# Designing a minibinder against a Musa carboxylesterase

The binder in this study covered a mixed surface on a carboxylesterase-family protein from Musa: a stretch of β-strand available for backbone pairing, with helices nearby offering both nonpolar and polar side chains. All structures and outcomes described here were computed, and none was measured.

The target sequence: MDPDTEVEHDLSAFLRIYKSGRVERLLGTEVLPAGTDPATGVASKDVLCNPDAGLWVRLYLPNLAGCTPDKRLPVVVYFHGGSFTVETATSPTYHNYFNSLVAAACVLAVSVNFRRPPEHPLPAAYEDSLAAVRWVTETGEAWIAERGDLGRVFLDGDSAGGNIAHQVALRAGRRFWAAER

The starting minibinder, 93 residues long: MAIRLPLDDDVILFIVPDGDKVEVEVFDEDDIVVEVDYDVDDDAVVVESPDGSITVEVRPVDNDPDGPFVQIVVNRRNPNGFLTQHVLVYLLR

In the starting model, the binder's last strand paired with target Leu155 and Gly157. Its first strand reached target Tyr97 and Phe154, while a binder loop lay against the helix running through target Ala169, Arg174 and Trp177. At each step, a script made one or more edits to the parent sequence, meaning the best design up to that point.

## 1. L88Y

In a word, the prediction for L88Y was "worse". Binder Leu88, on the last strand, had packed against target Phe154 and Asp156. With tyrosine there, the binder could not be placed reliably on the target. A rigid ring with a hydroxyl may have fitted this space less well than a compact aliphatic group. The edit was dropped.

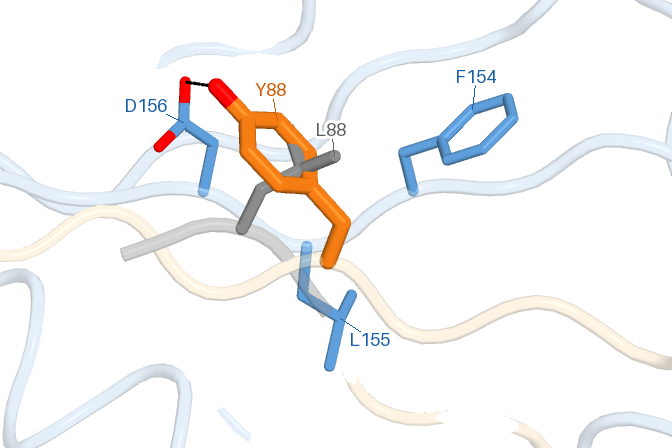
L88Y is shown near target Phe154, Leu155 and Asp156, with the old side chain in gray, the new one in orange and the target's residues in blue. These views use one predicted model apiece and draw its polar contacts as dashes; the text goes by what most predictions agree on, which may be fewer bonds.

## 2. P6K, I15V and F69M

Modelling P6K, I15V and F69M together suggested poorer binding. Binder Pro6 had made a backbone hydrogen bond to target Tyr97, binder Ile15 had grazed target Phe154, and binder Phe69 had rested on target Ala169, Gly173 and Trp177. The variant's pose was uncertain. Losing either proline's rigidity or phenylalanine's flat face could have mattered, but the effects were not separable, and all three edits were discarded.

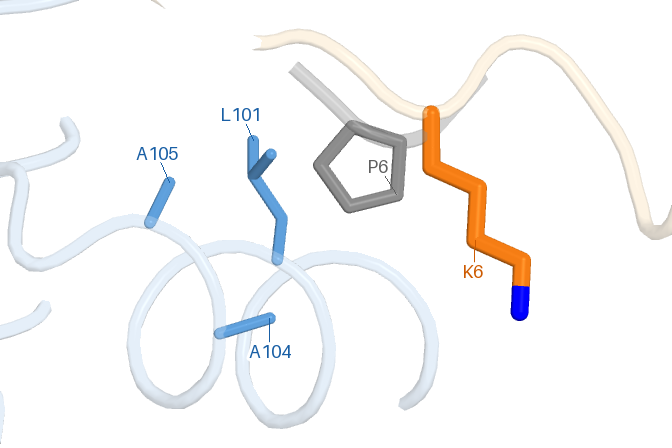
P6K is shown beside target Leu101, Ala104 and Ala105.

## 3. R4K

Once R4K was made, the predicted interaction was undermined. Binder Arg4, on the first strand, had only brushed target Ala105, and lysine preserved its charge. Even so, the variant had no dependable pose. So faint a contact did not explain the result, and Arg4 stayed.

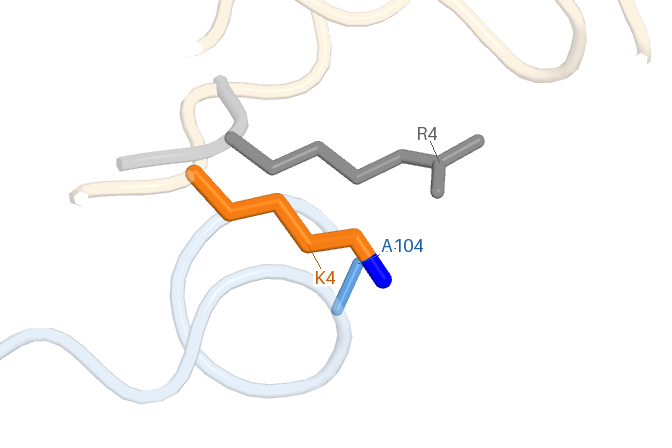
R4K is shown near target Ala104.

## 4. L91D

Judged against the parent sequence, L91D conferred diminished binding in the model. Binder Leu91, just beyond the last strand, had packed on target Trp177. Aspartate is shorter and charged, and pays heavily for leaving water, so it was probably a poor partner for an indole ring. No reliable complex emerged, and leucine was retained.

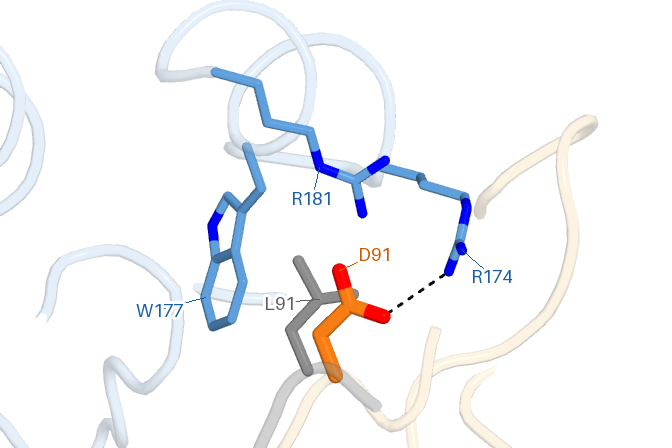
L91D is shown with target Arg174, Trp177 and Arg181.

## 5. L92P

The L92P edit seemed to help predicted binding. Binder Leu92, in the tail, had made no steady contact with the target, whereas Pro92 formed a backbone hydrogen bond to target Arg174. Elsewhere, binder Ile3 gained packing on target Pro74, binder Asn63 bonded to the backbone of target Leu170, and binder Gln85 paired with the backbone of target Ser159.

Proline restricts backbone rotation, so it may have held the tail in a shape that let the whole binder settle. This variant became the parent sequence.

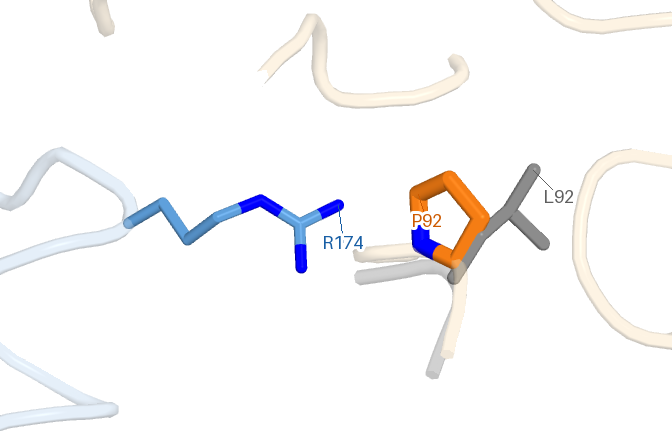
L92P is shown next to target Arg174.

## 6. Q71R

Summed up in a word, Q71R was computed to be "worse". Binder Gln71, on the seventh strand, had both hydrogen-bonded to target His166 and packed against it. Glutamine's neutral amide can donate or accept, while arginine's longer, charged side chain only donates. That mismatch was a plausible cause, although the new pose was too uncertain to confirm it. Gln71 was kept.

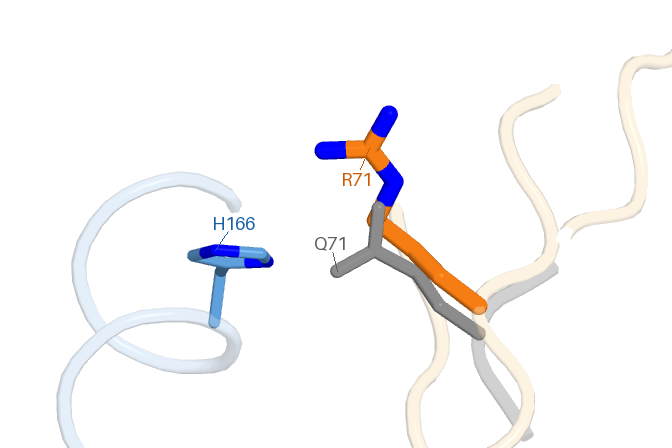
Q71R is shown with target His166.

## 7. L5I, D64S and L88F

The calculation for L5I, D64S and L88F pointed to poorer binding. In the parent sequence, binder Leu5 packed on target Leu101, binder Asp64 lay against target Arg174 and bonded to its backbone, and binder Leu88 sat on target Phe154 and Asp156. The variant could not be positioned with confidence. A ring at position 88 echoed step 1, but the altered branching at 5 or the lost charge at 64 could also have contributed. None was carried forward.

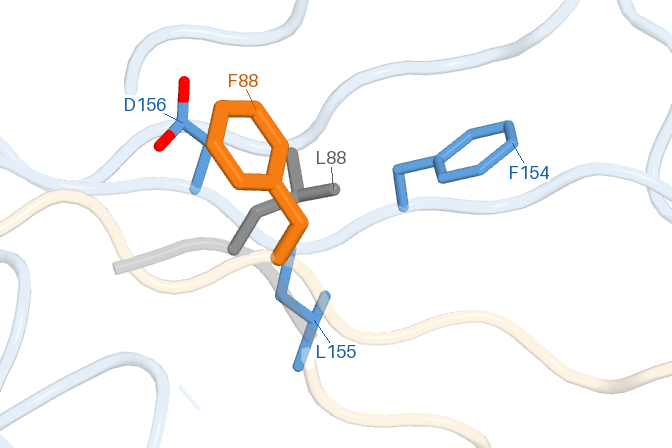
L88F is shown near target Phe154, Leu155 and Asp156.

## 8. I3N, P6E and D64Y

With I3N, P6E and D64Y in place, the modelled interaction was severely undermined, and no trustworthy pose remained. Binder Ile3 had packed on target Pro74 and Phe154, and binder Pro6 on target Leu101, alongside its backbone bond to target Tyr97. Both nonpolar side chains became polar, while the binder's small acid beside target Arg174 became a bulky ring. Any of these could have been costly, and the set was rejected.

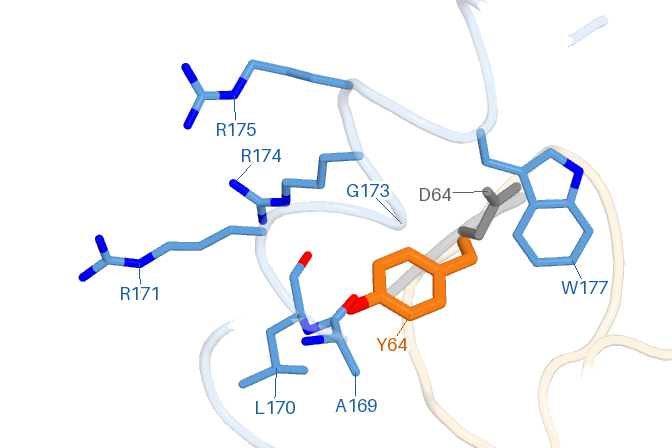
D64Y is shown among target residues including Leu170, Gly173, Arg174 and Trp177.

## 9. D66S

Relative to the parent sequence, D66S gave weaker predicted binding. Binder Asp66 had formed a salt bridge with target Arg174 in the starting design, but by now only skimmed it. The serine variant lacked a reliable pose. Charges attract without close contact, so the acid may still have been useful from a distance. It was left in place.

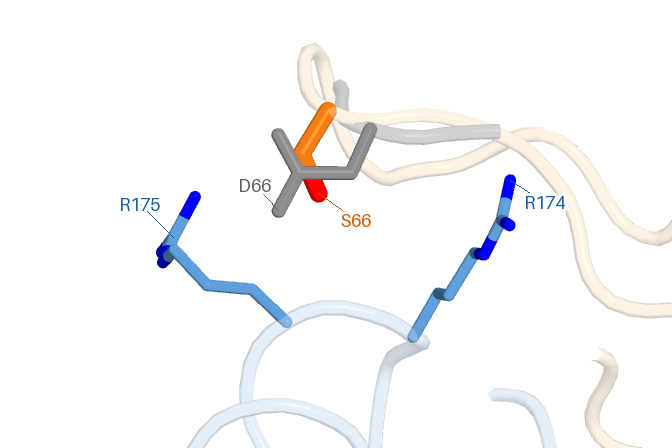
D66S is shown near target Arg174 and Arg175.

## 10. I3M

The I3M edit appeared to hurt in the model. Binder Ile3 had packed against target Pro74 and Phe154, and with methionine the binder's placement became uncertain. Both side chains are hydrophobic, so the compact, branched shape of isoleucine may have mattered as well as its greasiness. The parent sequence was unchanged.

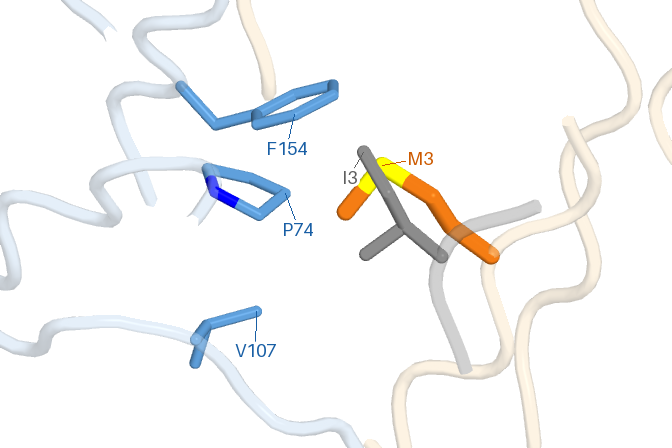
I3M is shown with target Pro74, Val107 and Phe154.

## 11. V87T

The computed verdict on V87T was "better", and by a wide margin. Binder Thr87 did just what Val87 had done on the last strand, pairing with the backbone of target Gly157 and packing on target Gly162. The gains lay further along, where binder Leu91 added a backbone hydrogen bond with target Val153 and packed on target Val153 and Leu155.

Threonine keeps valine's strand-favoring β-branched shape and trades a methyl for a hydroxyl. It may have let the strand seat more fully, though the local contacts did not reveal why the gain was so large. V87T joined L92P in the parent sequence.

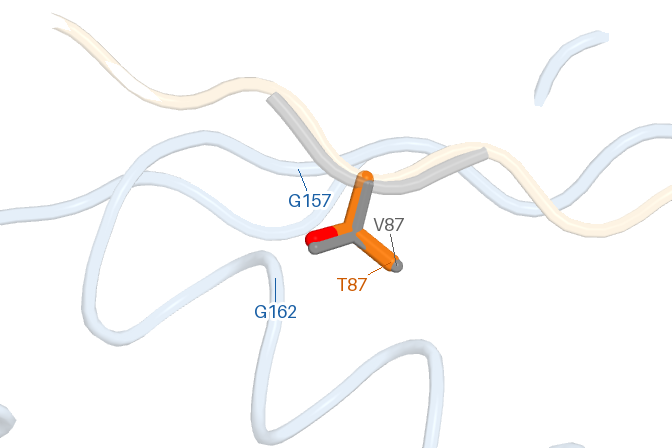
V87T is shown with target Gly157 and Gly162.

## 12. M1I, H86Y and P92K

Modelling M1I, H86Y and P92K suggested far poorer binding. Binder Met1 had packed on target Arg152 and binder His86 on target Tyr78, but their replacements made only glancing contacts. Binder Pro92, whose backbone now bonded to target Trp177, gave way to a lysine that scarcely reached target Arg174.

Binder Ile3 also lost target Pro74, and binder Asp64 lost its hold on target Arg174, although binder Pro68 gained packing there. The interface seemed to have loosened broadly, with no one edit identifiable as the cause. All three were discarded.

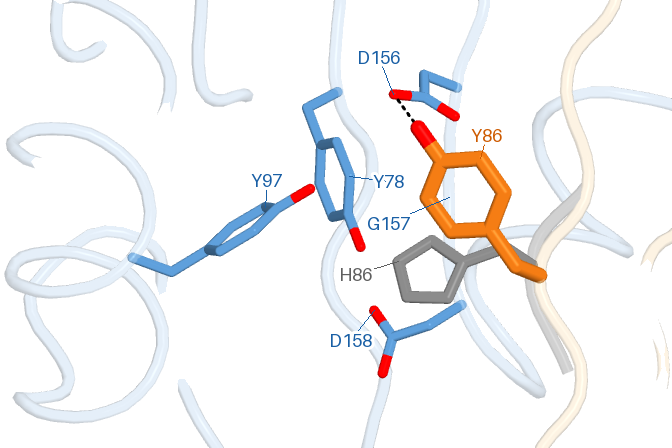
H86Y is shown among target Tyr78, Tyr97, Asp156, Gly157 and Asp158.

## 13. F69L, Q71H and L88F

Once F69L, Q71H and L88F were made, the predicted interaction was greatly weakened. Where binder Phe69 had covered target Ala169, Gly173 and Trp177, leucine only grazed the alanine and tryptophan. Binder His71 packed on target His166 but lacked glutamine's hydrogen bond. Binder Phe88 kept target Asp156 and lost Phe154, and binder Leu91 lost its packing on target Leu155 and its backbone bond to target Trp177.

Each edited site thus gave something up, consistent with earlier substitutions at these positions, though their shares of the loss were unknown. The set was dropped.

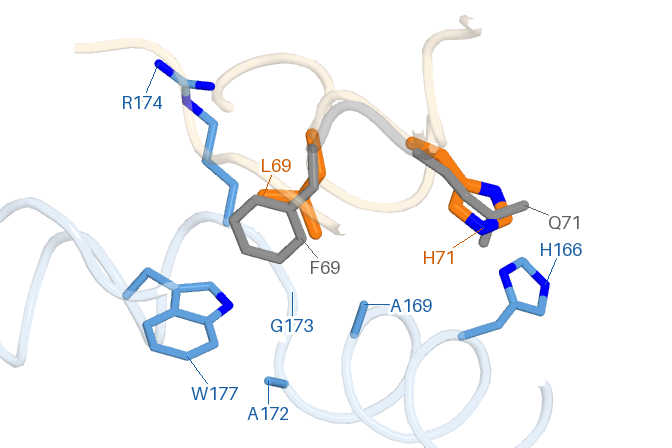
F69L and Q71H are shown with target residues including His166, Ala169, Gly173 and Trp177.

## 14. V89L

Judged against the parent sequence, V89L left predicted binding about the same. Binder Leu89 preserved valine's backbone pairing with target Leu155, while its side chain packed on target Ala165 and His166 in place of Ala169. Binder Arg93 gained a bond to the backbone of target Gly151, but binder Leu91 lost its contacts with target Val153 and Leu155. Gains and losses apparently cancelled, and Val89 stayed.

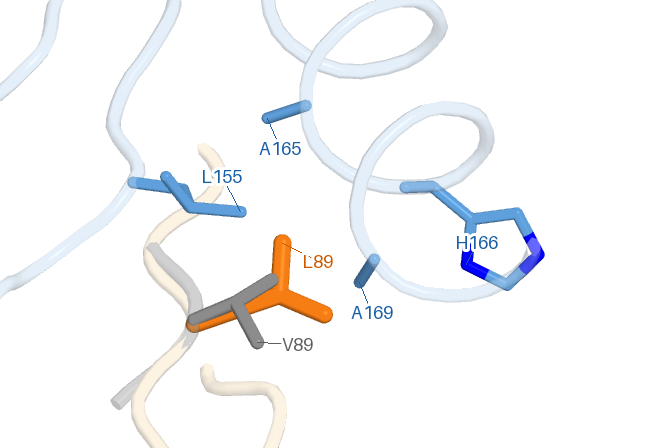
V89L is shown with target Leu155, Ala165, His166 and Ala169.

## 15. A2S, D8P and F69W

Together, A2S, D8P and F69W seemed to help modelled binding. Neither binder Ala2 nor Asp8 had made steady contact, but Ser2 now brushed target Arg152 and Pro8 packed on target Tyr97. Binder Trp69 kept target Ala169 and Trp177 and reached Leu155 instead of Gly173. In exchange, binder Val89 lost target Ala169, and binder Leu91 lost target Val153.

Proline rings often sit well against aromatic faces, and the larger indole at 69 spanned the target's helix and strand. Either could have driven the gain, but neither was tested alone. All three edits entered the parent sequence.

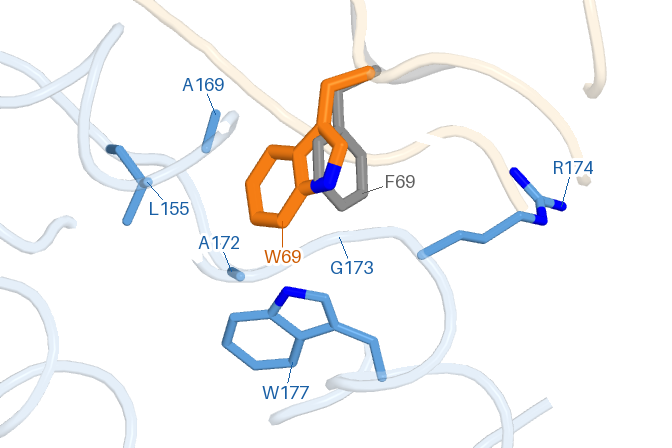
F69W is shown among target residues including Leu155, Ala169, Gly173 and Trp177.

## 16. D64E

In a word, the prediction for D64E was "neutral". Binder Asp64 had packed on target Arg174 and bonded to its backbone, whereas the longer glutamate made only passing contact. Those close contacts therefore seemed dispensable, perhaps because the negative charge remained. With no clear gain, aspartate was retained.

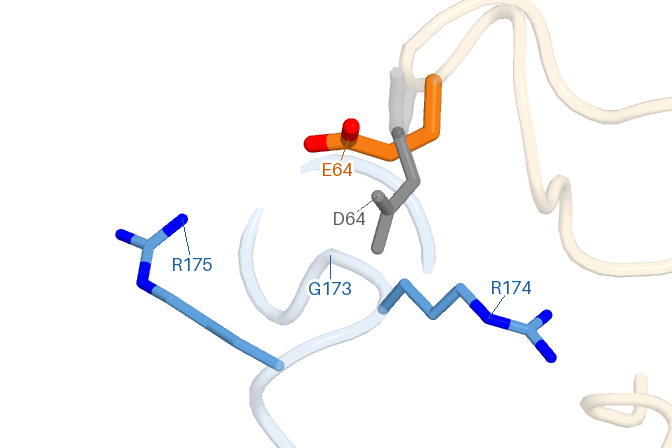
D64E is shown near target Gly173, Arg174 and Arg175.

## 17. T84N

The calculation for T84N suggested essentially unchanged binding. Binder position 84 lay on the last strand, but neither threonine nor asparagine made steady contact with the target. One small polar residue apparently served as well as another, and the edit was not adopted.

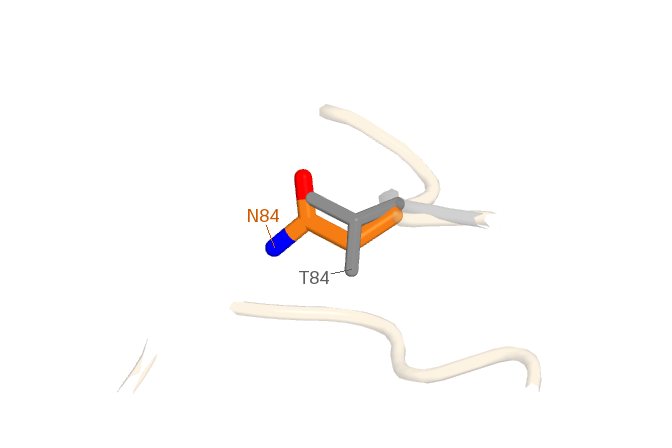
T84N is shown with no target residue close enough to be drawn.

## What the target wants from a binder

The best design came from step 15 and carried A2S, D8P, F69W, V87T and L92P. It was predicted to bind far better than the starting design, with a confidently modelled interface.

Its sequence: MSIRLPLPDDVILFIVPDGDKVEVEVFDEDDIVVEVDYDVDDDAVVVESPDGSITVEVRPVDNDPDGPWVQIVVNRRNPNGFLTQHTLVYLPR

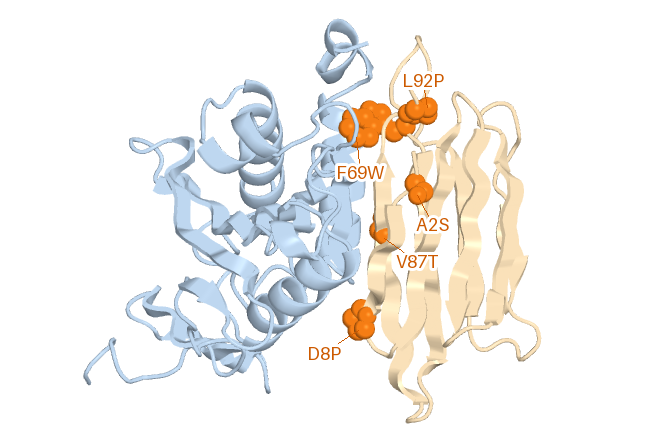
The final complex is shown with the target in pale blue, the binder in pale orange and the side chains that differ from the start as orange spheres.

The predictions favored an interface built on strand pairing, with binder Gln85, Thr87 and Val89 bonded to the backbones of target Ser159, Gly157 and Leu155. Threonine was strongly preferred to valine at binder position 87, while 89 accepted valine or leucine. Binder Leu88 and Tyr90 covered target Phe154, Leu91 lay on target Trp177, and proline suited the tail at 92.

On the binder's first strand, the models favored compact nonpolar residues: Ile3 against target Val107 and Phe154, Leu5 and Pro6 against target Leu101, and possibly Pro8 against target Tyr97. Facing the target's helix, they favored glutamine at 71 for target His166, acids at 64 and 66 near target Arg174, and a large aromatic at 69, although that last preference rested on combined edits.

The substitutions to avoid, by these predictions, were a ring at binder position 88, an acid at 91, arginine at 71, methionine at 3 and serine at 66. Even lysine for Arg4 was disfavored, a reminder that a residue with little visible contact was not always free to change.